Nanobody design against Linum trigynum coiled-coil domain-containing protein 94

The target is coiled-coil domain-containing protein 94 from Linum trigynum, possibly a single domain of it: MENPPRLARTIRAILPVSVRCDTCQGYMYKGSKFNIGKEEVAGEAYLGIPIWRLHFRCSHCLSAFTIKSDPKNSEFVAETGATRQRNLELEQLRAALDEVEVAALEG

The starting binder is a nanobody, numbered sequentially along its chain: DVQLVESGGGLVNPGGSLRLSCAASGRIPSDAVMGWFRQAPGKEREFVVAISSRGGTLDAVSLEGRFTISRDNAKNTVYLQINSLRPEDTAVYYCASLDVGGGFFIEEAENWDYWGQGTLVTVSS

Predicted structure:
Amino acid sequence: MENPPRLARTIRAILPVSVRCDTCQGYMYKGSKFNIGKEEVAGEAYLGIPIWRLHFRCSHCLSAFTIKSDPKNSEFVAETGATRQRNLELEQLRAALDEVEVAALEG
Amino acid sequence: DVQLVESGGGLVNPGGSLRLSCAASGRIPSDAVMGWFRQAPGKEREFVVAISSRGGTLDAVSLEGRFTISRDNAKNTVYLQINSLRPEDTAVYYCASLDVGGGFFIEEAENWDYWGQGTLVTVSS
Repeated sequence: MENPPRLARTIRAILPVSVRCDTCQGYMYKGSKFNIGKEEVAGEAYLGIPIWRLHFRCSHCLSAFTIKSDPKNSEFVAETGATRQRNLELEQLRAALDEVEVAALEG
Repeated sequence: DVQLVESGGGLVNPGGSLRLSCAASGRIPSDAVMGWFRQAPGKEREFVVAISSRGGTLDAVSLEGRFTISRDNAKNTVYLQINSLRPEDTAVYYCASLDVGGGFFIEEAENWDYWGQGTLVTVSS
């Protein structure tokens, strides 16, 4: 007989935004692979779309951090333990555009 | 494939210290997380401590810092220093590795990719 889950099962996912760990100041880049926990935020939704909390551990120091979905703005936000680093995402985009003439795919 | 072989277990007196070793062979990803679990008779496997490739550590809060992990990447070896040993520390100690750069449910044994055979630590009364 199956019991109720403690947290959402581990899933393999990508980091949806680049962040700096608030604990060790290490950088983690959008697109990096993680095993994460996924939890629905109780009592919160946007037009029937659940708001999800994604649980990560820093690949450098193992401190926990969270990222929440933001369906109203069609993005993700750093919640606790890490700070969004938009400049790193712009650098990744710039590098990808430089490779377009070699047939890079649009994201 | 990765093979993990623990050593250093044995019989120790209460209050003593012991250092366990985990020799890894095969290819370990440069970003792998290494860790230790333990299993006392009749209990589930319990998280003890983990170390990231950059030396960051996470230990089980209930163990009150008596367990220290370190790694020697040149020797592909991970160590567990156990201090102030108590009879309740009697268990089989397992080394484990996790092949992703970061994982959230690191304290849950089911999420780890490779395991050693274990080494027995017995704390006398």

All structures and binding outcomes here are computed predictions, not experimental measurements.

In trial 1 the binder takes on G56S/L58R, and its engagement with the target is predicted to be impaired. In the starting design's CDR2, Gly56 just brushes target His60, Cys61 and Leu62, and Leu58 rests against Leu62. The variant cannot be placed reliably on the target. Trading a hydrophobic contact for a charge may be costly, though either mutation could be responsible.

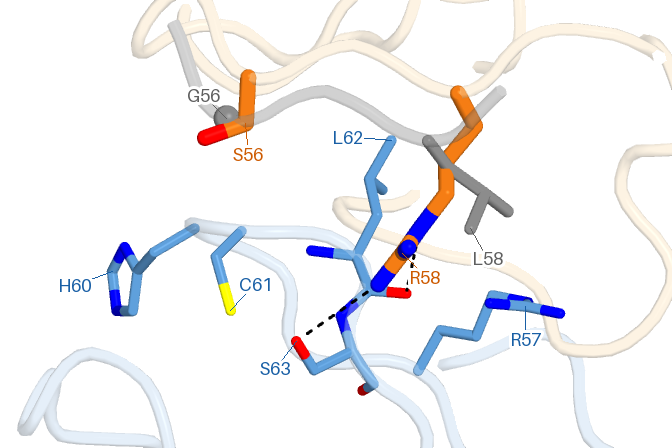
G56S/L58R near target Arg57, His60, Cys61 and Leu62, with old side chains in gray, new ones in orange and target residues in blue. These views use one predicted model apiece and draw its polar contacts as dashes; the text counts only contacts that most of the models share.

Carrying S52I/G56T in trial 2, the binder forms a weaker predicted interaction than the working design, which is still the starting sequence. Ser52 in CDR2 hydrogen-bonds to the backbone of target His60 and lies against Leu62. Both replacements are branched and may crowd this spot, and no dependable binding mode emerges.

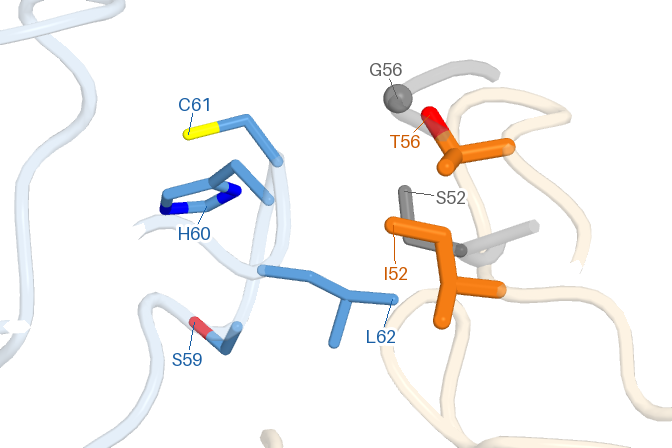
S52I/G56T beside target Ser59, His60, Cys61 and Leu62.

In the A50L variant of trial 3, the binder's modelled hold is weaker. Ala50 in CDR2 only grazes target Leu62. Leucine might seem a natural partner for it, but the binding geometry becomes uncertain, suggesting too little room for the larger side chain.

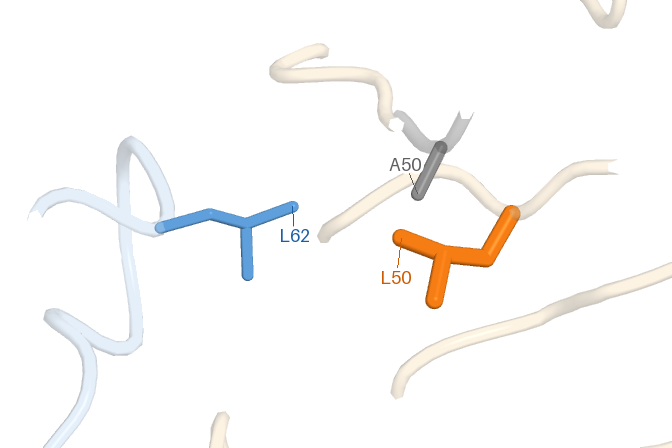
A50L beside target Leu62.

With S52E/G101Q in trial 4, engagement is likely to suffer. Long polar side chains replace Ser52 and CDR3 Gly101, which lightly touches target Ser59. Without a well-defined complex, their effects cannot be separated.

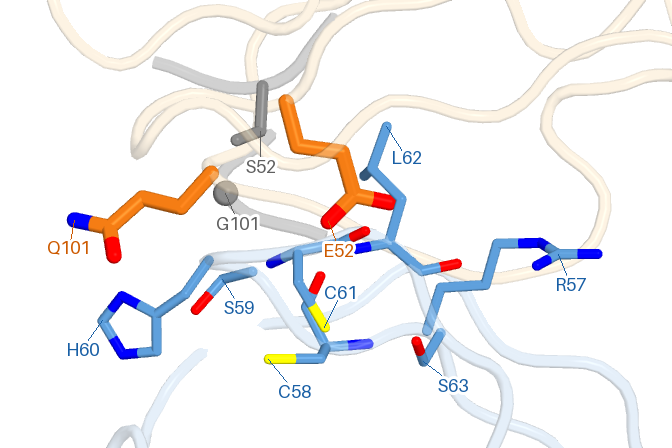
S52E/G101Q laid onto the working design's pose, near target Arg57 to Ser63.

Trial 5 introduces G56T/E108Y, and the computed interaction falls below the working design's. Glu108 in CDR3 forms a salt bridge with target Arg6 that tyrosine cannot reproduce. That loss, or the added bulk at position 56, may be why the binder finds no settled position.

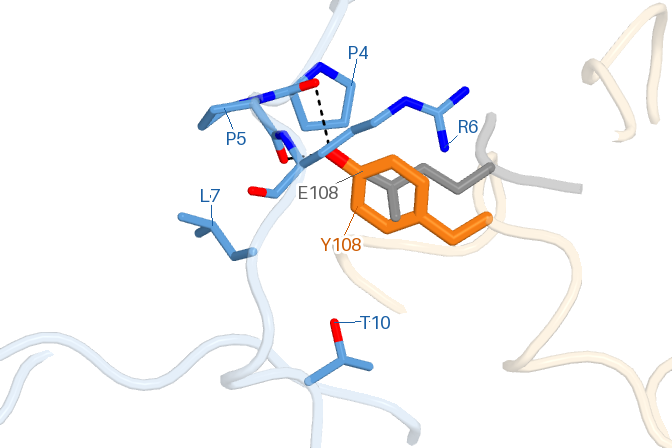
E108Y near target Pro4, Pro5, Arg6, Leu7 and Thr10.

In trial 6, L58S/I106S loosens the predicted hold. Binder Leu58 and CDR3 Ile106 both cover target Leu62, and Ile106 also lies against Arg57. The variant has no reliable placement, plausibly because two serines offer little nonpolar surface to this patch.

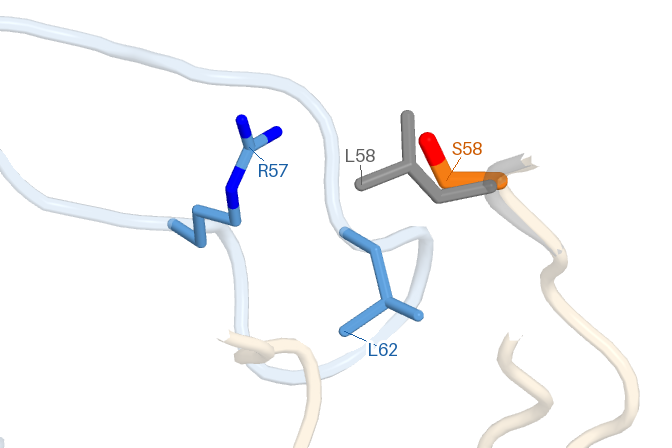
L58S laid onto the working design's pose, beside target Arg57 and Leu62.

If the binder takes on S52V/L58T, as in trial 7, engagement is expected to decline. Valine lacks the hydroxyl of Ser52 and adds a branch near target His60, while threonine has less reach toward Leu62 than Leu58. The model again leaves the complex unresolved.

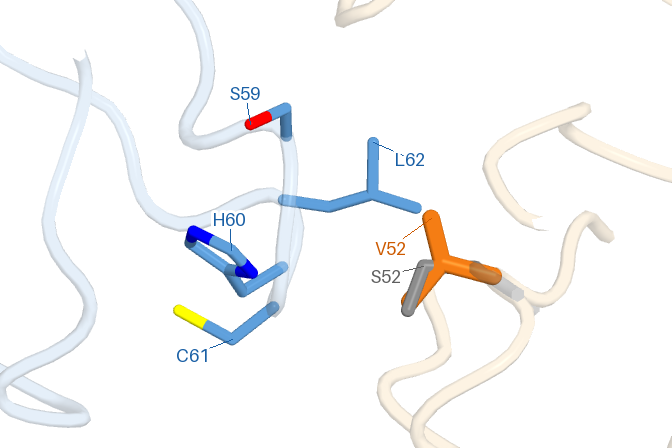
S52V beside target Ser59, His60, Cys61 and Leu62.

Carrying S52N/F104V in trial 8, the binder is predicted to interact more weakly than the working design. Phe104 in CDR3 nestles among target Leu7, Ile36, His55 and Phe56, while its backbone hydrogen-bonds to Asn35 and Arg57. Valine would fill less of that space, and asparagine enlarges position 52. No convincing arrangement is found.

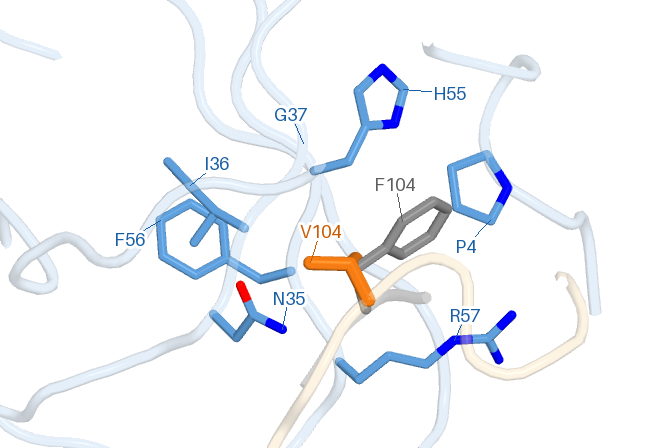
F104V near target Asn35, Ile36, His55, Phe56 and Arg57.

In the G56A/L98N variant of trial 9, the computed hold weakens. Gly56 and CDR3 Leu98, which skims target Asn35, make only marginal contacts, so these do not explain why the binding mode becomes uncertain. The mutations may disturb the binder's own loops.

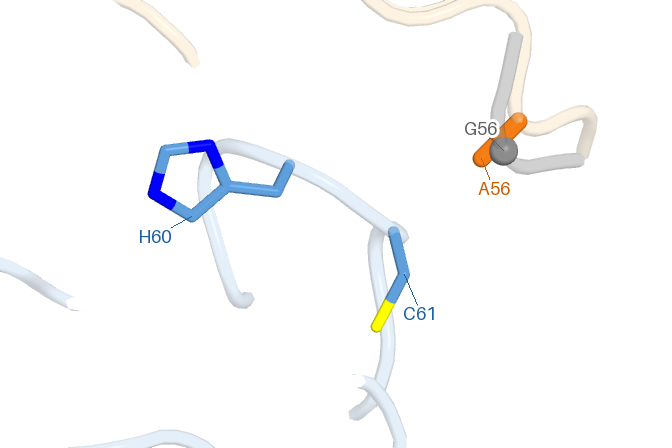
G56A beside target His60 and Cys61.

With S52G in trial 10, engagement is predicted to be enhanced. Gly52 gives up the serine's hydrogen bond and makes only faint contact with target Ser59, His60 and Leu62, but its neighbors gain. Binder Ser53 now pairs backbone to backbone with Ser59 and hydrogen-bonds to His60, and Arg54 exchanges its earlier hydrogen bond to His60 for one between backbones. Removing the side chain seems to let CDR2 settle against this target loop, which would also fit the results with larger residues here. Binder Val100 loses contact with Asn35, and Ile106 with Arg57. S52G enters the working design.

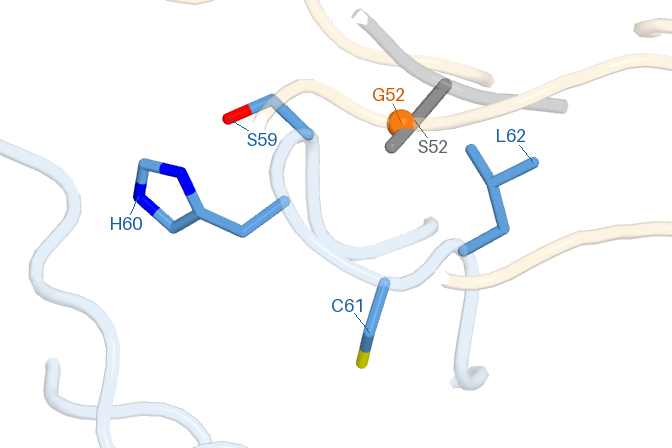
S52G beside target Ser59, His60, Cys61 and Leu62.

Trial 11 adds L58Y/G101S, and the predicted interaction is far stronger than the working design's. Tyr58 keeps the contact with target Leu62 and extends to Arg57, whose long side chain is a good partner for an aromatic ring. Ser101 retains the backbone hydrogen bond that Gly101 now makes with target Lys33, and adds packing against Phe34. Binder Phe104 picks up contact with Phe56, and Ile106 regains Arg57. Either mutation may drive the gain, and both are carried forward.

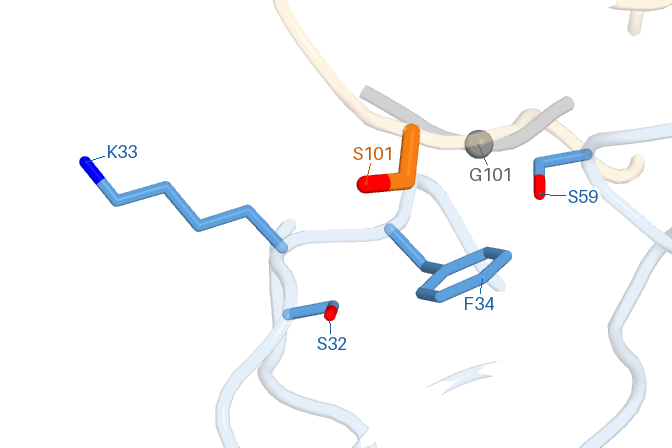
G101S near target Ser32, Lys33, Phe34 and Ser59.

In the F104S variant of trial 12, the modelled hold is much weaker. Serine keeps no lasting contact with the target, losing both the ring's packing and the backbone bonds to Asn35 and Arg57. Over in CDR2, Gly56 also loses a backbone hydrogen bond to target His60. The phenylalanine therefore appears to anchor more than its immediate surroundings.

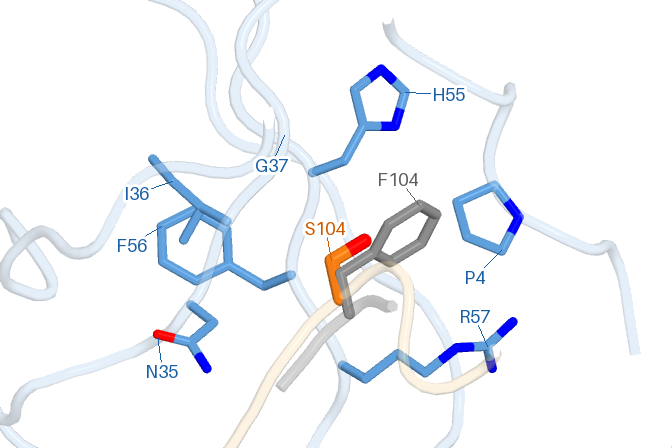
F104S near target Asn35, Ile36, His55, Phe56 and Arg57.

If the binder takes on S53T/F104V, as in trial 13, engagement will likely be reduced. Thr53 keeps its backbone bond to target Ser59 and a hydrogen bond to His60, but not the backbone pairing with His60. Val104 still reaches Ile36, His55 and Phe56 and bonds to Asn35, but loses Leu7 and the bond to Arg57. New contacts appear with target Asn3 and Pro4, while binder Phe105 leaves Leu7 and Gly37, and Ile106 leaves Arg57. Valine seems only a partial substitute for the ring, although Thr53 may share the cost.

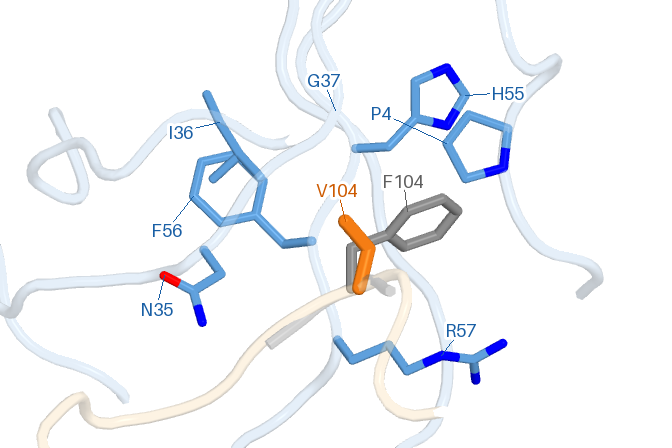
F104V near target Pro4, Asn35, Ile36, His55, Phe56 and Arg57.

Carrying D99Q/F104Y in trial 14, the binder forms a far weaker predicted interaction than the working design. Asp99 in CDR3 makes a salt bridge with target Arg12, whereas neutral Gln99 finds no stable partner. Tyr104 preserves the phenylalanine's contacts except with Leu7. The missing charge pair is the more evident explanation, but a penalty from the tyrosine hydroxyl cannot be excluded.

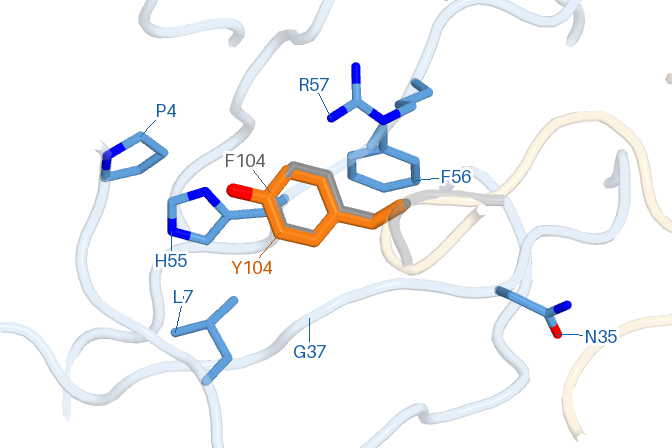
F104Y near target Leu7, Asn35, His55, Phe56 and Arg57.

In the G103T/I106L variant of trial 15, the computed hold is stronger. In CDR3, Gly103 barely reaches target Asn35 and Arg57, while Thr103 sits against Asn35. Leu106 covers Arg57 and Leu62, as isoleucine does. The added threonine contact may help, but so may leucine's different shape. Both mutations join the working design.

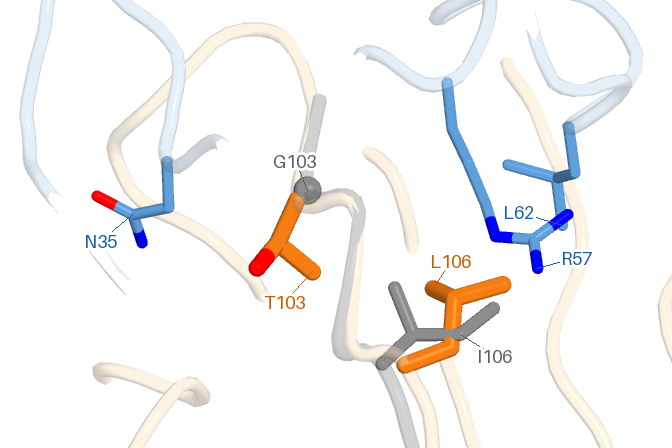
G103T/I106L beside target Asn35, Arg57 and Leu62.

With G52Q/S53Q in trial 16, engagement is predicted to be severely impaired. Two long side chains arrive where Gly52 leaves room and Ser53 hydrogen-bonds to target Ser59 and His60. The variant has no trustworthy placement, consistent with crowding of this close approach between the loops.

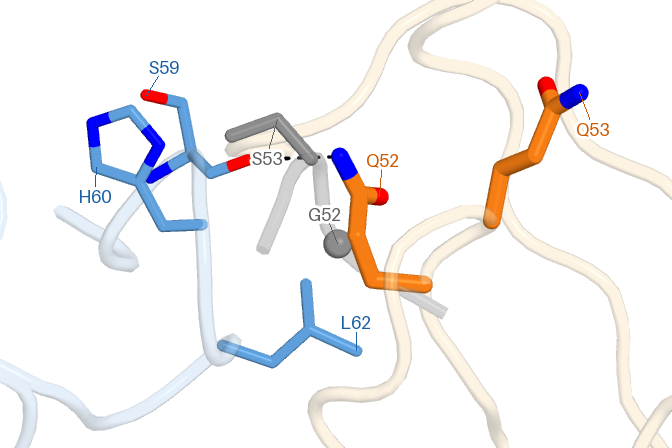
G52Q/S53Q beside target Ser59, His60 and Leu62.

The best design is that of trial 15, carrying S52G/L58Y/G101S/G103T/I106L. Its interface is modelled with confidence, and it is predicted to bind far better than the starting nanobody: DVQLVESGGGLVNPGGSLRLSCAASGRIPSDAVMGWFRQAPGKEREFVVAIGSRGGTYDAVSLEGRFTISRDNAKNTVYLQINSLRPEDTAVYYCASLDVSGTFFLEEAENWDYWGQGTLVTVSS

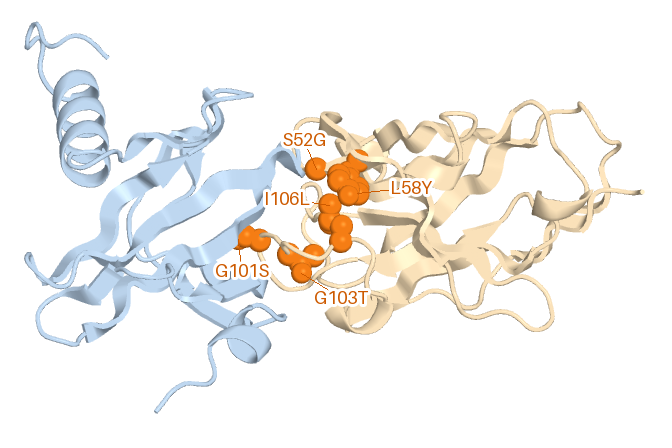
The final complex, with the target pale blue, the binder pale orange and the side chains that differ from the start as orange spheres.

The predictions favor a binder that meets this target backbone to backbone in two places. In CDR2, Ser53, Arg54 and Gly56 bond to the loop at target Ser59 and His60, and glycine is preferred at position 52. In CDR3, Ser101, Gly102 and Phe104 pair with the strand at target Lys33 and Asn35, with Thr103 resting on Asn35.

Among side chains, the predictions favor phenylalanine at binder position 104 against target Ile36, His55 and Phe56, and an aromatic residue at 58 with an aliphatic one at 106 over Arg57 and Leu62. In the final model, binder Asp99 and Asp113 form salt bridges with target Arg12, Val100 lies against Arg12, Lys33 and Phe34, and Phe105 and Asn111 meet Thr10. The changes to avoid are added bulk at 50, 52, 53 or 56, small polar residues at 58, 104 or 106, and loss of the charge at 99. Only A50L, S52G and F104S are tested alone, so the other preferences rest on paired mutations and are less certain.